User: How can a small protein grip a site where greasy side chains lie along exposed strands, with acidic and basic residues close by? The target is [ribosomal protein bS18]-alanine N-acetyltransferase from Pseudomonadota.

Target sequence: MRSEDIAWVMCHEPQLYPYPWTAGNFADSLSAGYLCRIVCQGDAPVGYAVMMLILDEAHLLNISVIANAQRQGVGHMLLTLMCDEARALGATQCFLEVRPSNAAALALYERFGFVGIARRRGYYPAPDGREDAIVMRAAL

Starting minibinder, 77 residues: MLRKNGVTTRETGEAIEVTFKGRTYRLPFSDMPPENRDNSEYIRLMFAEIWFKAGASLADMSTMMAVLLEFLEIRAQ

A model of the two together, with the target as the first chain:
């Protein structure tokens, strides 16, 4: 991902999430040196992710597949690519947070080898208050 | 208390604290579910978030994390 790619990301990010990241959040991630990637089918971009690497830990901050590319294995491919790159850079484990209500993401993460290790009460905004986060970990 | 590479880590009666470059980052036990107070994986994640929100550089976060992980191993003994 380059700074010029953020415009494309912002065409999709608000459509995917009720509480989306801002263009500034993606720009800050690039400036901070995070792993920011776009995955393509042929020449067509279909997904993006942001991962922060601290020492030997990868923290998956955002992973997204555009609406018309969902349910085609793109999420698994993108997660594999991000984790492979993190492993090559010395990461030995990956952490993420996910809404319990996000069944598709949970299924993806569990199939990939993530396990729940903790619960953060009221971490996410929700229409009628707050939703917990499940904290998950995978060995890389 | 552990002090290494300019990082000080300690547990008080109320919090775990990490001090580096004149700044103290604090994880109060009151902000944690009781079941997570001795969960080192939870504690390292909370500090990663605290440092991230505070705008710490990746280099500074990595330096602090290395010392925090060593402290958490000692704490677990």
């Amino acid at each position: 991902m380059r700074s010029e790619d953020i415009a494309w990301v912002m065409c999709h990010e608000p459509q995917l999430y009720p509480y989306p990241w801002t263009a500034g959040n993606f720009a800050d991630s690039l400036s901070a040196g995070y792993l920011c990637r776009i995955v393509c089918q042929g020449d067509a971009p279909v997904g993006y992710a942001v991962m922060m690497l601290i020492l030997d830990e990868a923290h998956l901050l955002n992973i997204s597949v555009i609406a018309n590319a969902q349910r085609q294995g793109v999420g698994h491919m993108l997660l594999t690519l991000m984790c492979d790159e993190a492993r090559a850079l010395g990461a030995t484990q990956c952490f993420l947070e996910v809404r319990p209500s996000n069944a598709a993401a949970l299924a993806l993460y569990e199939r990939f080898g993530f396990v729940g290790i903790a619960r953060r009460r009221g971490y996410y905004p929700a229409p009628d208050g707050r939703e917990d986060a499940i904290v998950m970990r995978a060995a890389l | 208390m552990l002090r290494k590479n300019g990082v000080t880590t300690r547990e008080t009666g109320e919090a775990i604290e990490v001090t580096f470059k004149g700044r103290t980052y604090r994880l109060p036990f009151s902000d944690m579910p009781p079941e997570n107070r001795d969960n080192s994986e939870y504690i390292r994640l909370m500090f990663a978030e605290i440092w991230f929100k505070a705008g710490a550089s990746l280099a500074d976060m990595s330096t602090m994390m290395a010392v925090l992980l060593e402290f958490l191993e000692i704490r677990a003994q």

Expert: It must cover the nonpolar surface while giving nearby charges a partner or access to water. This binder uses a loop and two helices. All structures and binding changes here are computed, with none measured at the bench.

User: Would you expect A48E to loosen this binder's hold?

Expert: Yes, the predicted hold loosens. Binder A48, in helix 1, only grazes target I54 and H59. The glutamate variant has no reliable pose, so a poor fit for its bulk or charge is only a guess. The start remains the running best.

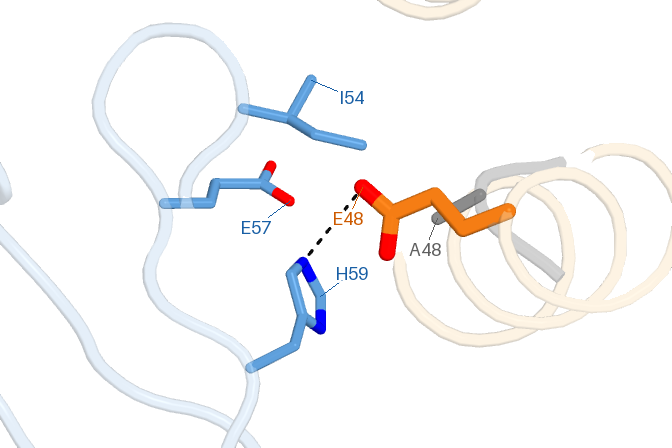
A48E near target I54, E57 and H59, with the old side chain gray, the new one orange and target residues blue. Each close-up shows one of several predicted models, with close polar atoms joined by dashes; some don't hold up in repeat predictions, and the text doesn't count them.

User: Is S62M a better binder, a worse one, or equivalent?

Expert: Far worse, by prediction. In helix 2, binder S62 rests against target L55 and hydrogen-bonds to its backbone. Methionine is larger and lacks the hydroxyl, which may be why no convincing complex emerges.

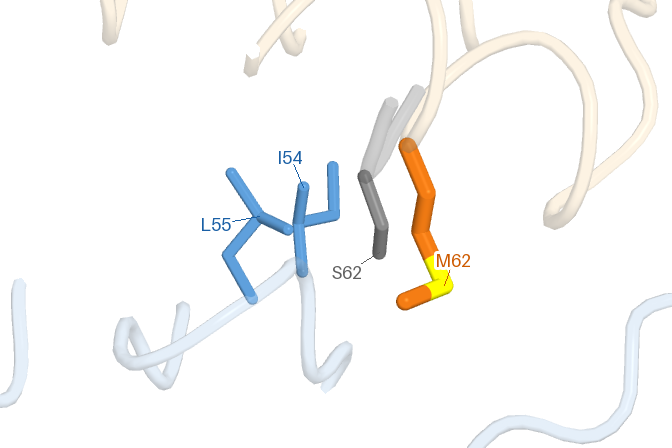
S62M beside target I54 and L55.

User: What happens to binding with P33E?

Expert: It is predicted to rise. The binder's loop proline hardly reaches target R119 and R121, whereas glutamate lies against R121 and forms a salt bridge, apparently suiting this basic edge. Binder Y42 also gains contact with target V135. P33E joins the running best.

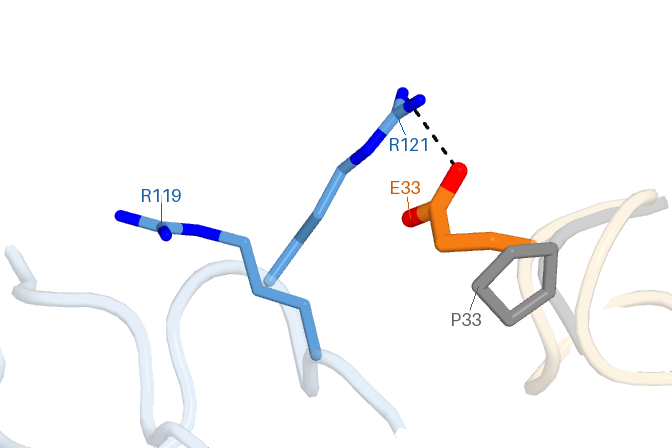
P33E with target R119 and R121.

User: Would A66W weaken the grip?

Expert: Yes, the modelled grip weakens greatly. Binder A66 in helix 2 sits against target L55, probably leaving too little room for tryptophan, though the variant's placement is uncertain.

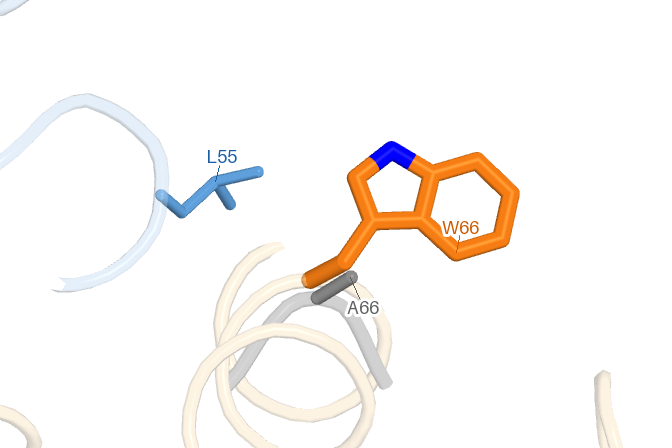
A66W next to target L55.

User: How does N39V+L69F rate: better, worse or equivalent?

Expert: Worse, as computed. Binder loop residue N39 hydrogen-bonds to the backbone of target I117, which a valine side chain cannot do, and L69 in helix 2 skims target L55 and E57. With no dependable pose, neither mutation can be singled out.

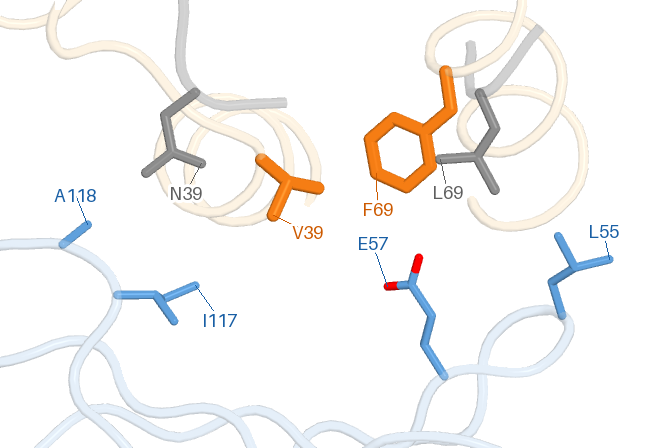
N39V+L69F laid onto the earlier pose, with target L55, E57, I117 and A118.

User: Which way does binding move with E41D+L45V?

Expert: Sharply up in the prediction, making this the running best. In helix 1, D41 loses glutamate's salt bridge to target R137 but touches F95 as well as I117. Binder V45 keeps leucine's contacts with target F95 and V135. Binder R44 gains target F95 and loses its bridge to D56, while binder A48 meets target H59. Shorter side chains may let the helix settle closer, although binder E49 now nears the like-charged target E97.

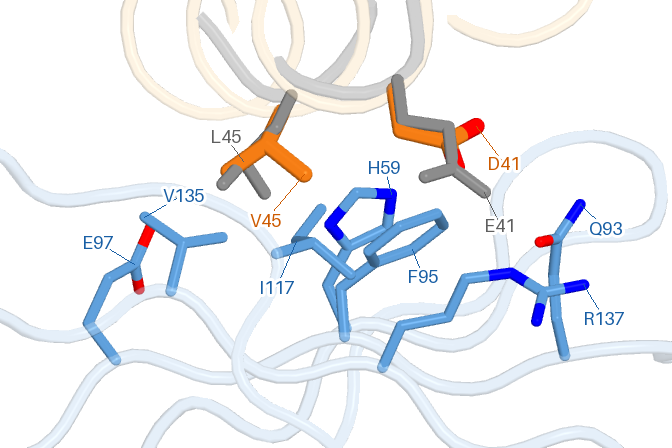
E41D+L45V among target F95, I117, V135 and R137.

User: Should Y42L loosen the hold?

Expert: Yes, a large loss is predicted. Binder Y42 in helix 1 covers target A118, R120 and V135, and leucine misses V135. Contacts shift elsewhere too, with binder N36 losing its hydrogen bond to the target R119 backbone. The ring may help seat this version of the binder.

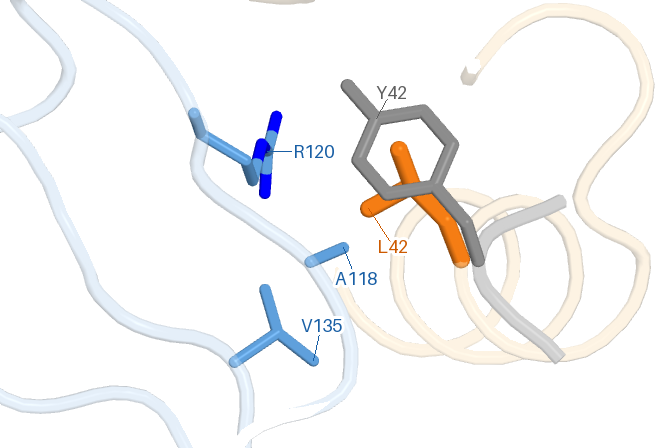
Y42L against target A118, R120 and V135.

User: Evaluate D41E: better, worse or equivalent?

Expert: About equivalent in predicted binding, so D41 stays. Glutamate restores the bridge to target R137 and still touches F95 and I117. Since either acid serves, L45V probably supplies the gain in E41D+L45V.

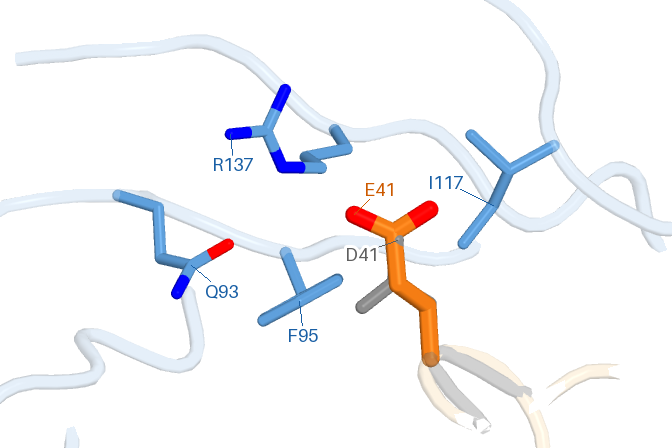
D41E with target Q93, F95, I117 and R137.

User: What does Y42P do to binding?

Expert: Computed binding falls steeply, and no trustworthy pose remains. Proline removes the ring lying on target A118, R120 and V135, and its missing backbone NH may also disturb helix 1.

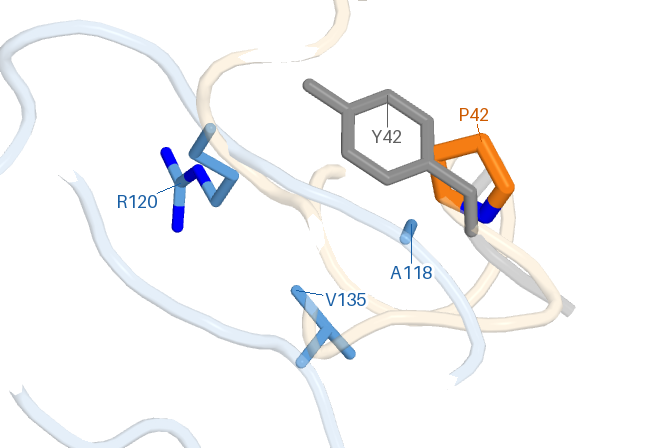
Y42P laid onto the earlier pose, with target A118, R120 and V135.

User: Would R44P+L69M slacken the hold?

Expert: Yes, it is expected to slacken. Binder R44 in helix 1 forms a salt bridge with target E57, which proline scarcely reaches. Binder M69 now leans on E57, but binder D41 loses target F95 and I117. Proline in a helix is suspect, though this trial cannot separate the mutations.

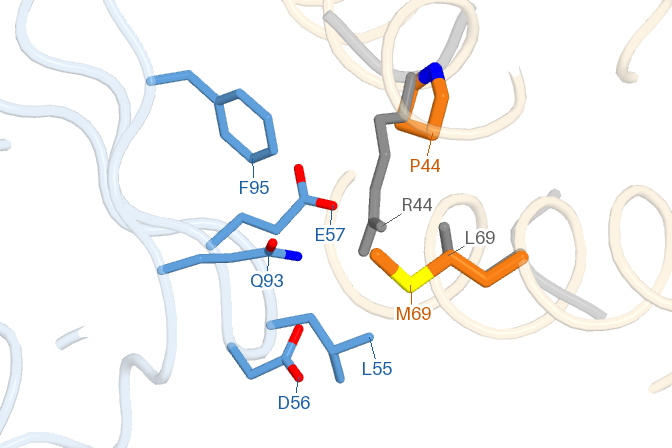
R44P+L69M near target L55, D56, E57 and F95.

User: Does N39V+M46F come out better, worse or level?

Expert: Far worse in the prediction, with no clear placement. Valine forfeits the hydrogen bond to the target I117 backbone, and a rigid ring replaces flexible M46, which rests on target R120 from helix 1. Both N39V variants do poorly, but neither isolates it.

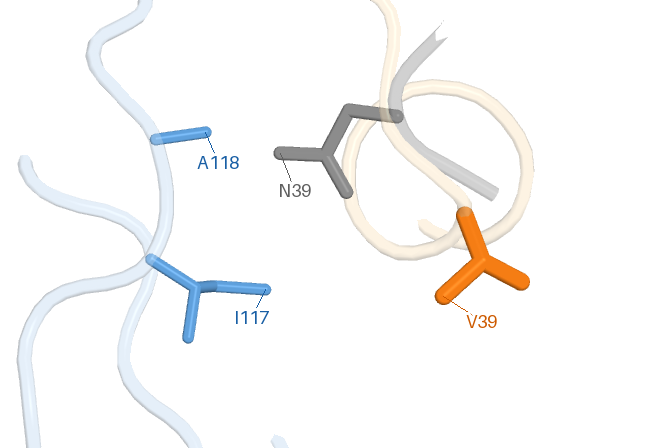
N39V laid onto the earlier pose, beside target I117 and A118.

User: What becomes of binding in Y42D+A48H?

Expert: It is predicted to drop heavily. Aspartate brings charge to where tyrosine covers target A118, R120 and V135, and histidine adds bulk where alanine meets target H59. Either could hurt, and the pose is too uncertain to say.

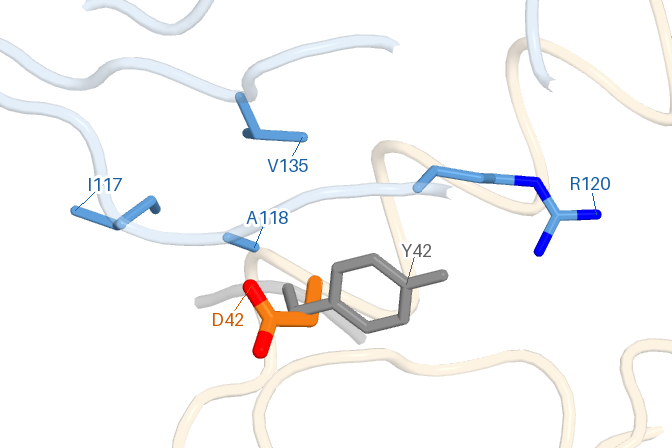
Y42D with target I117, A118, R120 and V135.

User: Do you expect a looser grip from D41E+L58Y?

Expert: Yes, much looser as modelled. Binder L58 in helix 2 nestles against target G33, Y34 and M52. Tyrosine instead lies on target L53 and hydrogen-bonds to its backbone. D41E regains the bridge to target R137 and is neutral alone, so L58Y is the likely cause.

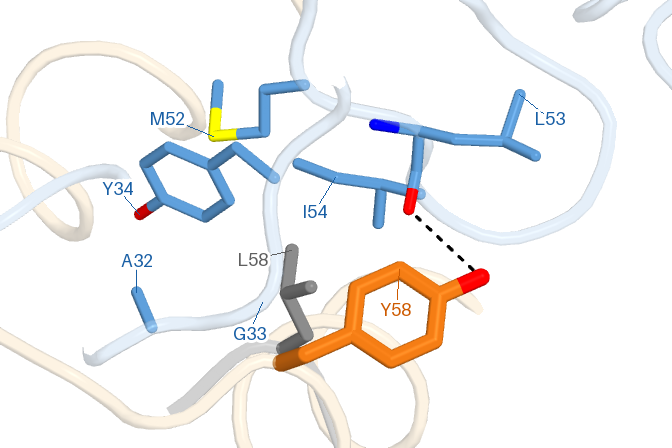
L58Y among target G33, Y34, M52 and L53.

User: Is L69K better, worse or equivalent?

Expert: A better binder by prediction, and the new running best. Leucine only brushes target L55 and E57, while lysine forms a salt bridge with target D56. A positive charge seems to suit this acidic rim, even though binder R44 loses contact with target F95.

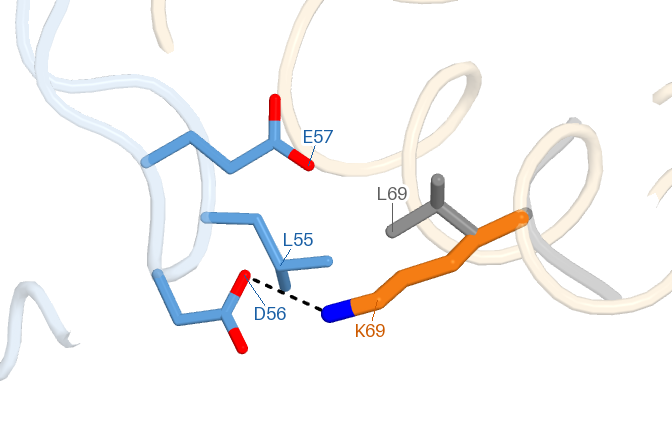
L69K beside target L55, D56 and E57.

User: How does binding respond to M65R?

Expert: Predicted binding plunges. Binder M65 in helix 2 covers target I54 and L55. Arginine bridges to target D56 but leaves I54, and binder S62 loses its packing and hydrogen bond with target L55. The new charge pair apparently cannot repay unseating the helix.

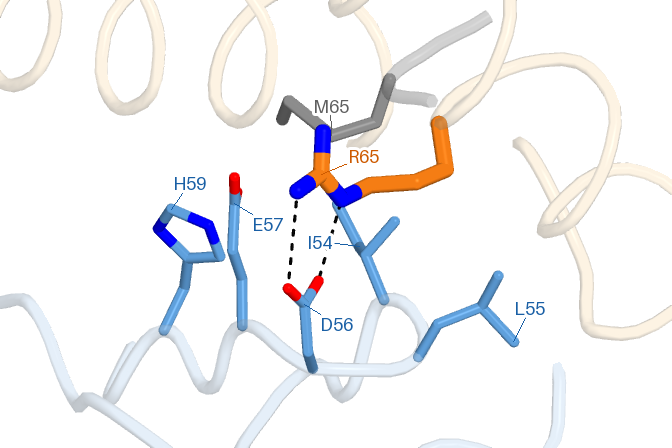
M65R with target I54, L55, D56 and E57.

User: Would L58M loosen the hold?

Expert: Yes, the computed hold is far weaker. Methionine keeps target G33 and gains a backbone hydrogen bond to A32, but gives up Y34 and M52. Binder M61 also loses target M52, and binder S62 loses target L55. Leucine's branched shape may keep helix 2 in position.

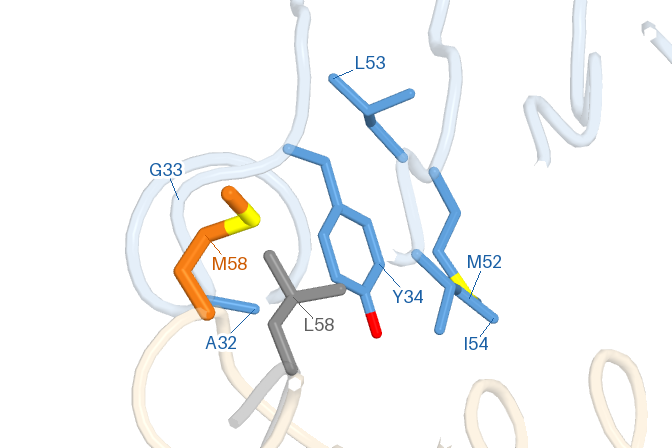
L58M among target A32, G33, Y34 and M52.

User: What happens to binding in Y42L+F52R?

Expert: It is predicted to go up, and both mutations are kept. Binder L42 again touches target A118 and R120 but misses V135. In helix 1, binder R52 lies against target Y34, M52 and L61, just as phenylalanine does. Y42L alone does badly before L69K is added, so F52R may compensate, but it is never tried alone. The contacts do not explain the gain.

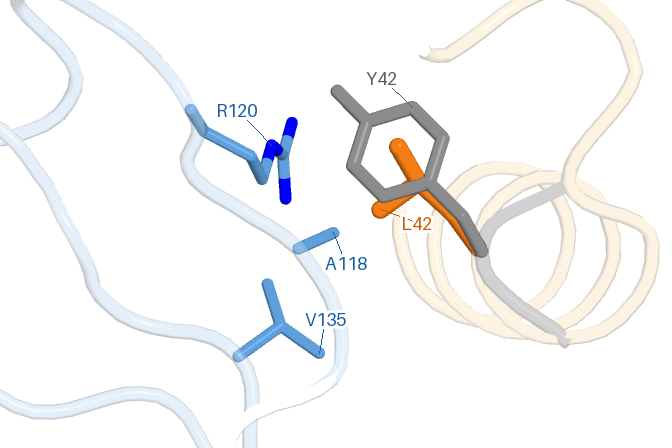
Y42L near target A118, R120 and V135.

User: Which design is best overall?

Expert: The one carrying P33E+E41D+Y42L+L45V+F52R+L69K. It has a confidently modelled interface and is predicted to bind far better than the start.

Its sequence: MLRKNGVTTRETGEAIEVTFKGRTYRLPFSDMEPENRDNSDLIRVMFAEIWRKAGASLADMSTMMAVLKEFLEIRAQ

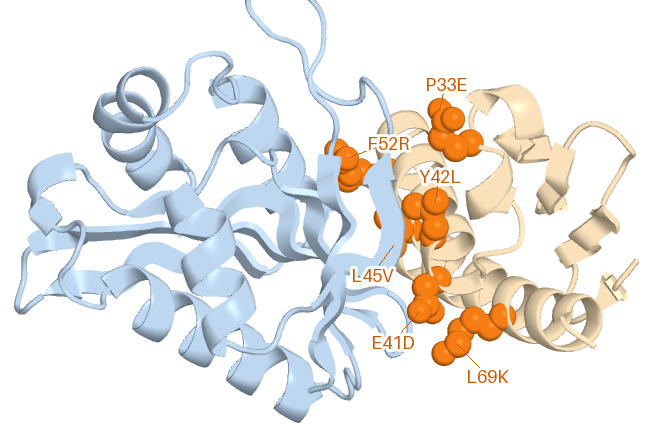
The whole final complex, with the target pale blue, the binder pale orange and side chains that differ from the start as orange spheres.

User: What does this target want from a binder?

Expert: The predictions favor snug packing flanked by complementary charges: binder E33 facing target R121, and binder K69 and R44 facing target D56 and E57. In helix 1 they favor compact V45 on target F95 and V135, small A48, and either acid at 41. Position 42 takes tyrosine, or leucine alongside R52 and K69. In helix 2 they favor L58 by target Y34, M65 on target I54 and L55, and small S62 and A66 against target L55. The best design also keeps the hydrogen bonds from binder N39 and S62 to the target backbone.

They disfavor proline at binder 42 and possibly 44, larger side chains at 48, 62 and 66, tyrosine or methionine at 58, and trading nonpolar packing at 65 for a salt bridge.